A tyrosine on one strand of the target lay where the nanobody's CDR2 and CDR3 loops met. The target was a peptidase M23 domain-containing protein, or possibly one domain of it, from uncultured Candidatus Thioglobus sp. Every structure and binding effect here was computed, and none was measured.

Target sequence: MSGKIVKNFSKNHLGLTFKTQSGQSVRAIRDGKVVYSGDKMKSHGKMIIIKHPLGFYSSYTQNQILKVTDGDEVSKGQIIAVTGKTPFYFEMKKFSSPINPLKYLK

Starting nanobody, the first baseline: QVQLQESGGGLVQPGGSLRLSCAASGFTVETAVMGWFRQAPGKEREFVAASLSLIRDTNYADSVKGRFTISTDNAKNTVYLQMNSLNSGDTAVYYCAATKNIWVDWYDPDKYDYWGQGTQVTVSS

The two are predicted to dock like this:
């Protein structure tokens, strides 16, 4: 995911908020399986959740277009969504705990 | 208005089974973290199980793994806790809890915004 981070992971912000423009490509950070692609969580807009090995999940939120569906296998770097007008918001967890995504980007 | 209503508690012999229900209103269980906690007299409330139906993820306390199963019926907006192979250490008031903030520590009771009144489970010796 390219773009400048405008709000970092903290106790009161359990993910990363990016300064993004509409129409940017959103890419999977690692190989994984899409466990959710939809907009049922209004606070997160159009969202993808990917399950990775070793209990990791990644969440790609506030998108304009989703390019994958539940059950899809994805590769690291694969385009999975397109950003919209709302700043892109990215979260990760390991098992049941939120984690700082910065270590796992790149 | 959010409400959680537990039911299904009671008296049971060791080795027996019970199924707890938690009927939810005012929010959708599918997109919430639903948890079960329990509290024995004189003890702090302890984590039992939690689930997020949206991604089909579940977690259990070590003391109940293999014996308890959390499940949901999204159409009924209801969460269940099937408790098998009960022993005296399972005697407690069981509480249903929920948070719409799915990216929190599910083991921490302070992360849950909504709580039921509790239902008593008693395992006789």
């Amino acid at each position: 995911m390219s773009g400048k981070i405008v709000k970092n992971f903290s106790k009161n912000h359990l993910g990363l908020t990016f300064k993004t423009q509409s129409g940017q490509s959103v890419r999977a950070i690692r190989d994984g399986k899409v466990v959710y692609s939809g907009d049922k969580m209004k606070s997160h807009g159009k969202m993808i959740i990917i399950k990775h090995p070793l209990g990791f999940y990644s969440s790609y939120t506030q998108n304009q277009i989703l390019k994958v569906t539940d059950g899809d296998e994805v590769s690291k770097g694969q385009i999975i969504a397109v950003t919209g007008k709302t700043p892109f918001y990215f979260e990760m967890k390991k098992f049941s705990s939120p984690i700082n995504p910065l270590k796992y980007l790149k | 208005q959010v409400q959680l209503q537990e039911s299904g508690g009671g008296l049971v012999q060791p080795g027996g089974s019970l199924r707890l229900s938690c009927a939810a209103s005012g929010f959708t269980v599918e997109t919430a973290v639903m948890g079960w906690f329990r509290q024995a007299p004189g003890k702090e409330r302890e984590f039992v199980a939690a689930s997020l139906s949206l991604i089909r993820d579940t977690n259990y306390a070590d003391s109940v793994k293999g014996r308890f199963t959390i499940s949901t019926d999204n159409a009924k907006n209801t969460v269940y806790l099937q408790m098998n192979s009960l022993n005296s250490g399972d005697t407690a008031v069981y509480y249903c809890a929920a948070t719409k903030n799915i990216w929190v520590d599910w083991y921490d009771p302070d992360k849950y915004d909504y709580w039921g009144q509790g239902t008593q489970v008693t395992v006789s010796s």

Numbering ran sequentially along each chain, without an antibody scheme. The tyrosine was target Y57, on strands that also carried V35, Y36, I49, E91 and K93. Target loops supplied K40, M41 and S96. All mutations were in the binder.

Step 1 was L54N, in CDR2, where leucine had rested against target Y36, K40 and M41. Predicted binding deteriorated sharply versus the baseline. No reliable pose emerged, perhaps because a polar amide suited this largely greasy patch poorly.

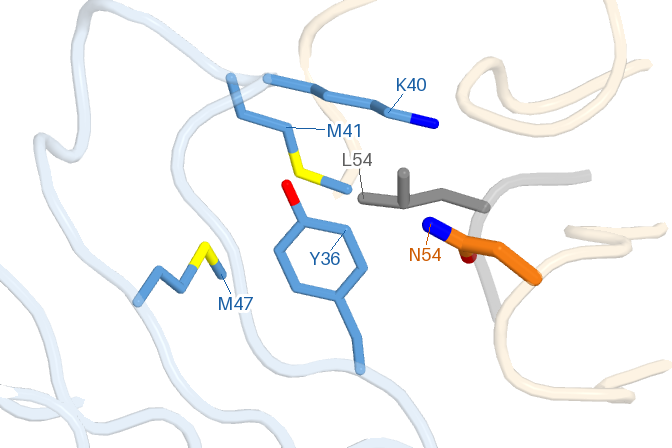
L54N near target Y36, K40 and M41, with the old side chain gray, the new one orange and target residues blue. These views use one predicted model apiece and draw its polar contacts as dashes; the discussion ignores those that don't recur across predictions.

Step 2 was W103M, in CDR3. Tryptophan had lain against target I49, Y57, S59, E91, M92 and K93, hydrogen bonding to E91. For predicted binding, the mutation was detrimental. Methionine reached only E91 and K93, suggesting that a flexible chain could not replace a broad ring.

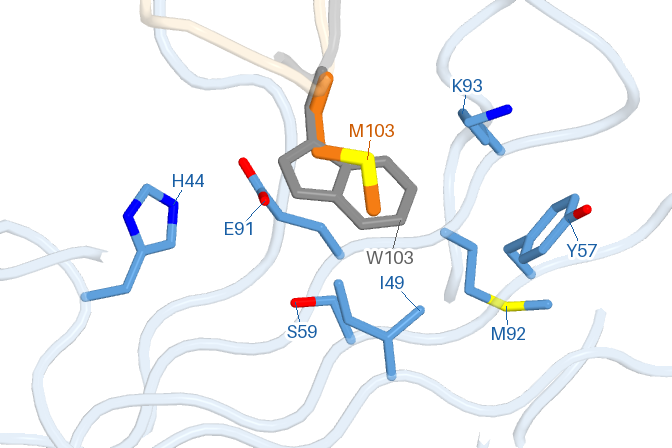
W103M among target I49, Y57, E91 and K93.

Step 3, D105N, neutralized a CDR3 aspartate that had grazed target S96, S97 and P98. It seemed to leave predicted affinity about where it was. Asparagine grazed the same residues, and binder E30 gained packing against target K40. The charge at 105 apparently mattered little.

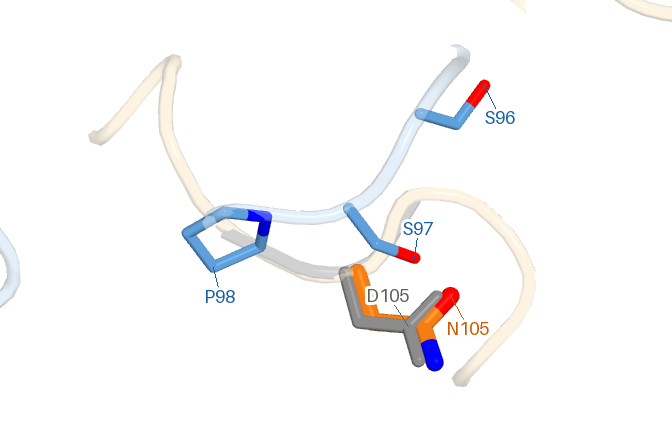
D105N beside target S96, S97 and P98.

Step 4, R56S, shortened a CDR2 arginine that had just brushed target V35. The variant was expected to bind on par with the baseline. Serine made no lasting contact, but there had probably been little to lose.

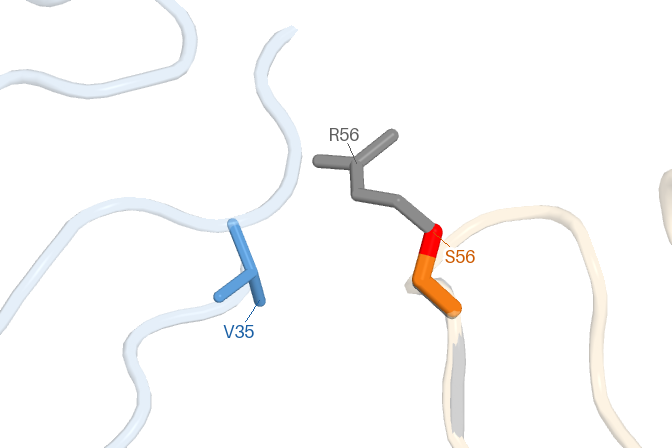
R56S near target V35.

Step 5 combined D105N with Y107G in CDR3. The aspartate had skimmed target S96 through P98, and the tyrosine had leaned on S96. Modelled binding was essentially unaffected. N105 still skimmed that loop, while G107 lost steady contact. Binder W106 lost its backbone hydrogen bond to target S96 and W103 its contact with M92, while E30 gained packing on K40. The tyrosine appeared dispensable here.

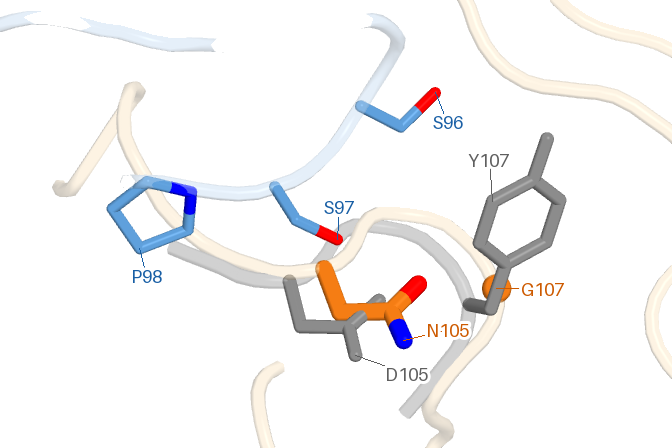
D105N and Y107G beside target S96, S97 and P98.

Step 6, W103F, replaced the tryptophan that spanned the target strands and hydrogen bonded to E91. It made the nanobody a better predicted binder and became the baseline. Phenylalanine kept all the packing partners without that bond, and binder V104 reached target L14. An aromatic face seemed to matter more than the hydrogen bond.

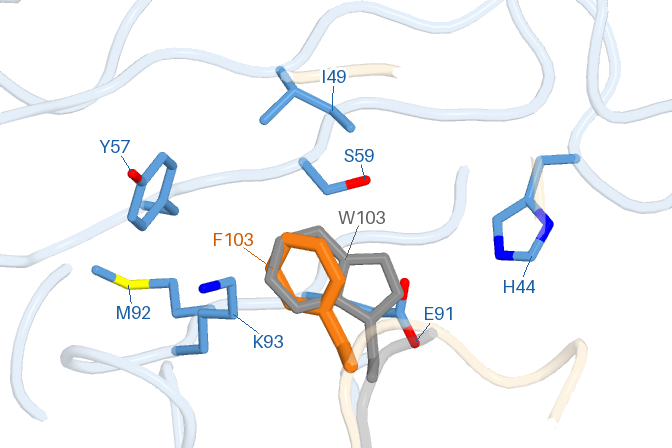
W103F among target I49, Y57, E91 and K93.

Step 7, Y107R, put a positive charge where tyrosine had rested on target S96. Predicted binding fell below the baseline. Arginine only grazed S96, and binder V104 left target L14, although binder D57 gained a hydrogen bond to target Y57. Since glycine had been tolerated earlier, losing the ring was an incomplete explanation.

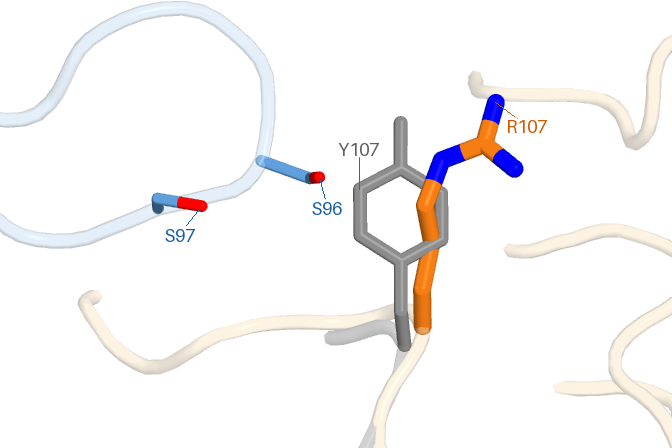
Y107R beside target S96 and S97.

Step 8, I102Y, enlarged the CDR3 residue touching target M41. For computed binding, this was severely detrimental. Tyrosine met target I49 and K93 instead, while binder I55 lost I49 and F103 lost both I49 and Y57. The ring probably crowded its neighbours off the strands.

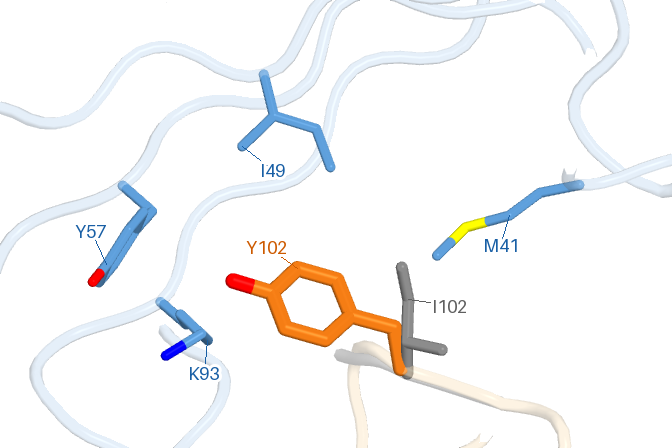
I102Y among target M41, I49, Y57 and K93.

Step 9 paired D57L with Y107F. Binder D57, in CDR2, had touched target Y57 and formed a salt bridge with K93, while Y107 had touched S96. The pair appeared to leave predicted affinity far lower. Both replacements kept their packing, and binder V104 and W106 gained contacts with K93, but the salt bridge vanished and F103 lost I49. The missing charge pair was a plausible cause, though not an isolated one.

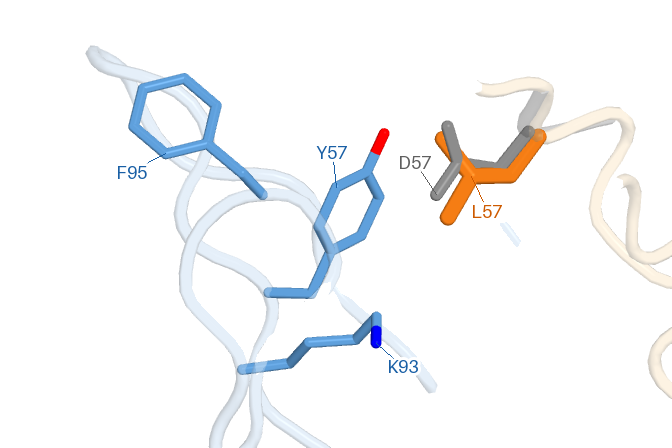
D57L beside target Y57, K93 and F95.

Step 10 combined E30D, in CDR1, with D57M. Binder E30 and D57 had formed salt bridges with target K40 and K93, respectively. Much weaker binding than the baseline's was expected. D30 kept its bridge but lost packing, and M57 touched target Y57, K93 and F95 without a bridge. Again binder V104 and W106 gained K93 while F103 lost I49. Added nonpolar contact seemed a poor substitute for the charge, though E30D may have contributed.

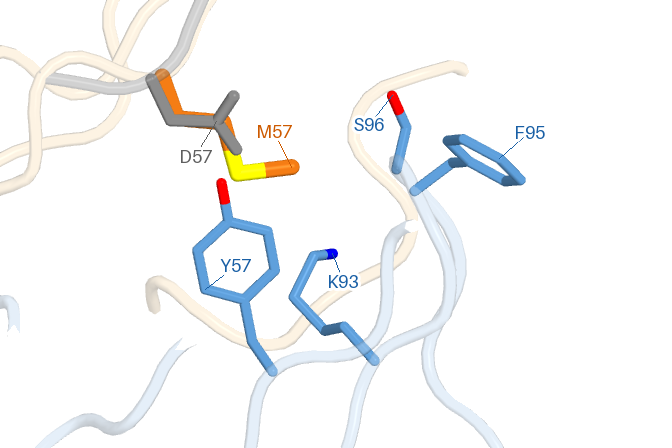
D57M beside target Y57, K93 and F95.

Step 11 joined I55L with Y107E. The CDR2 isoleucine had nestled against target V35, I49 and Y57, and the tyrosine against S96. Modelled binding was far worse. L55 retained only I49, and E107 had no stable partner. Isoleucine's branching may have fitted better, but the two effects could not be separated.

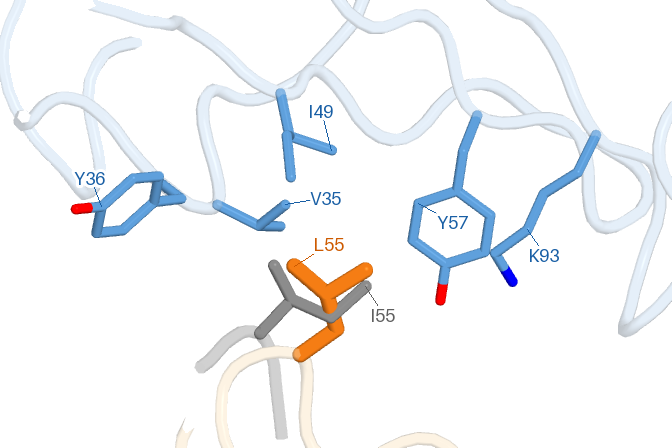
I55L among target V35, I49 and Y57.

Step 12, F103L, removed the ring covering target I49, Y57, S59 and E91 through K93. It made the nanobody a much poorer predicted binder. The complex could not be modelled with confidence. As with methionine, hydrophobicity without a flat ring seemed insufficient.

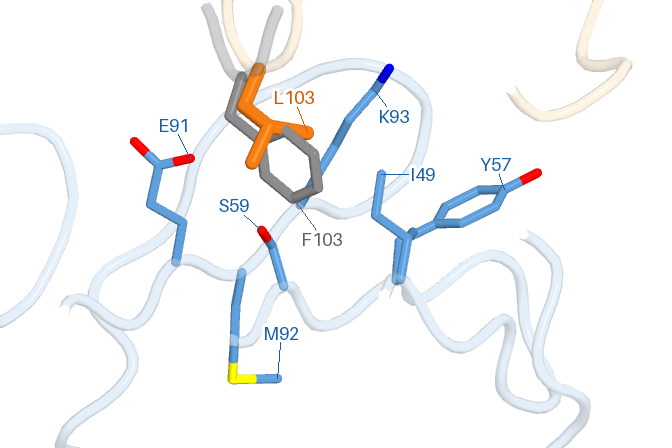
F103L among target I49, Y57, E91 and K93.

Step 13 combined D57G and F103L, removing the salt bridge to target K93 and the ring across the strands. Predicted binding dropped steeply from the baseline. The pose was again uncertain, and since F103L alone had done as much, little could be learned about glycine.

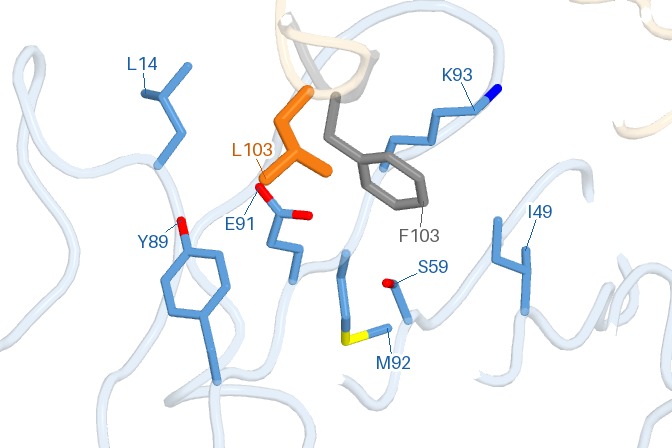
F103L, overlaid on the earlier design's pose, near target I49, E91 and K93.

Step 14, L54A, trimmed the leucine that in this baseline touched target Y36 and M41. For expected binding, it was strongly detrimental. Alanine kept only Y36, and binder E30 lost its salt bridge to target K40. A methyl group was probably too small to seat this side of the interface.

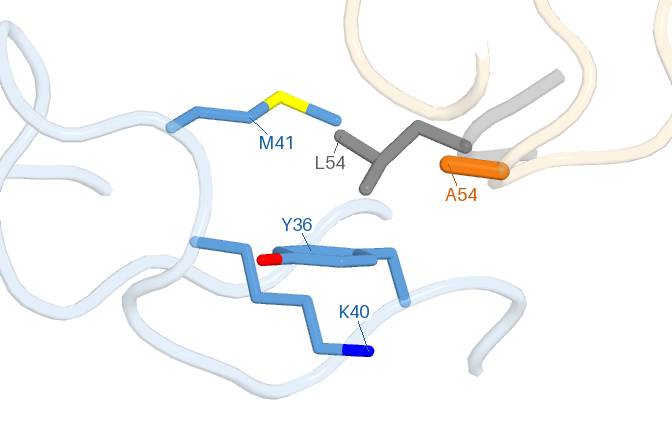
L54A beside target Y36, K40 and M41.

Step 15, L54D, introduced an acid at that same contact with target Y36 and M41. It apparently left predicted affinity much lower. No dependable pose was found. Despite the nearby target K40, the position seemed to need nonpolar bulk, consistent with the asparagine and alanine results.

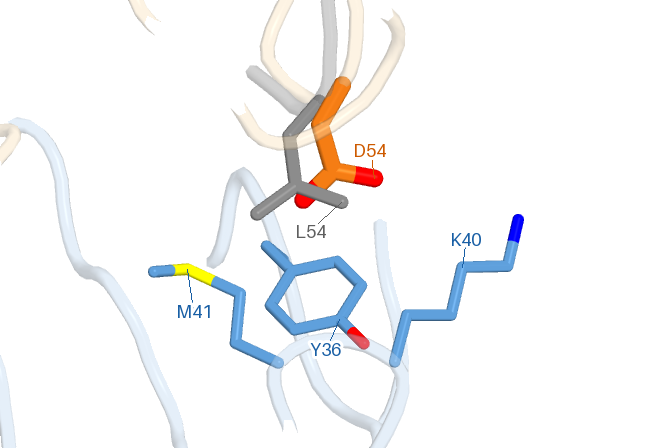
L54D, overlaid on the earlier design's pose, near target Y36, K40 and M41.

Step 16, I55Y, placed a ring where isoleucine had met target V35, I49 and Y57. The variant was predicted to bind far more weakly than the baseline. Tyrosine kept those partners and added a hydrogen bond to target K93, so the contacts did not explain the result.

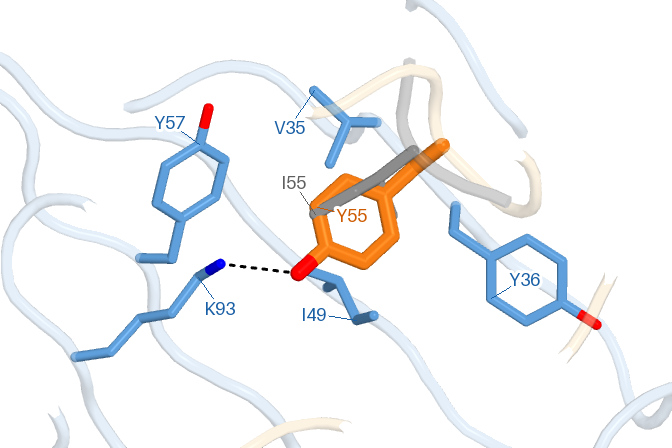
I55Y among target V35, I49, Y57 and K93.

Step 17, I102L, shifted the branch point of the side chain touching target M41. Computed binding was better, and the mutation joined W103F in the baseline. Leucine kept M41, while binder F103 traded target I49 for S58, T31 lost K40 and L54 lost M41. Leucine may have let CDR3 settle more comfortably, though the contacts showed no clear gain.

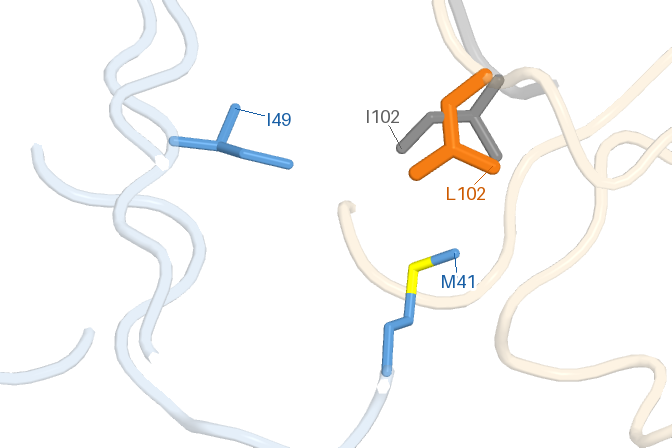
I102L near target M41 and I49.

Step 18 paired N101R with Y107R in CDR3. The asparagine had had no steady target partner, and the tyrosine had rested on S96. Together they made the nanobody a better predicted binder, and both were kept. R101 made no lasting contact and R107 only brushed S96. Binder W106 gained target K93, while N59 lost its hydrogen bond to S96. These contacts did not account for the gain. Y107R alone had hurt on an earlier baseline, but N101R was never tried alone, so neither could be credited.

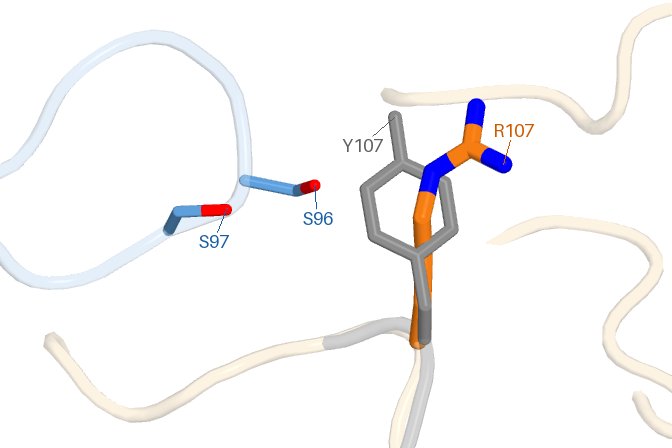
Y107R beside target S96 and S97.

The best design carried N101R, I102L, W103F and Y107R. It had a confidently modelled interface and was predicted to bind far better than the start.

Final sequence: QVQLQESGGGLVQPGGSLRLSCAASGFTVETAVMGWFRQAPGKEREFVAASLSLIRDTNYADSVKGRFTISTDNAKNTVYLQMNSLNSGDTAVYYCAATKRLFVDWRDPDKYDYWGQGTQVTVSS

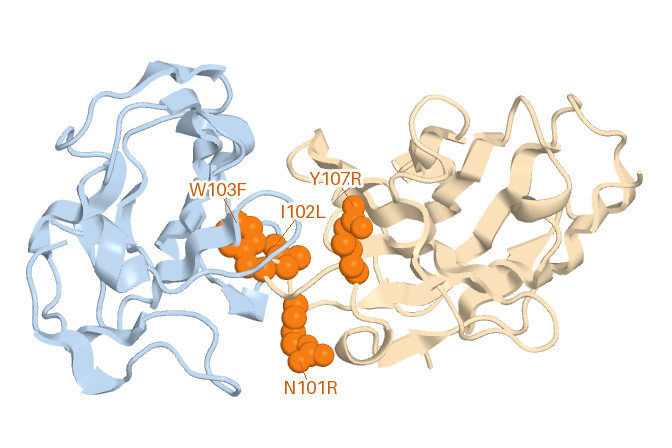
The final complex, with the target pale blue, the binder pale orange and side chains differing from the start shown as orange spheres.

Overall, the predictions favored an aromatic ring at binder position 103, preferably phenylalanine, against target Y57, S59 and E91 through K93. Around it they favored medium-sized aliphatic side chains: leucine at 102 against target M41, leucine at 54 against Y36, and isoleucine at 55 against V35, I49 and Y57. Binder E30 and D57 paired with target K40 and K93 and seemed worth keeping, although neither was mutated alone. Binder positions 56 and 105 tolerated the changes tried, while 107 depended on context. The predictions argued against methionine or leucine at 103, small or polar residues at 54, and tyrosine at 55 or 102.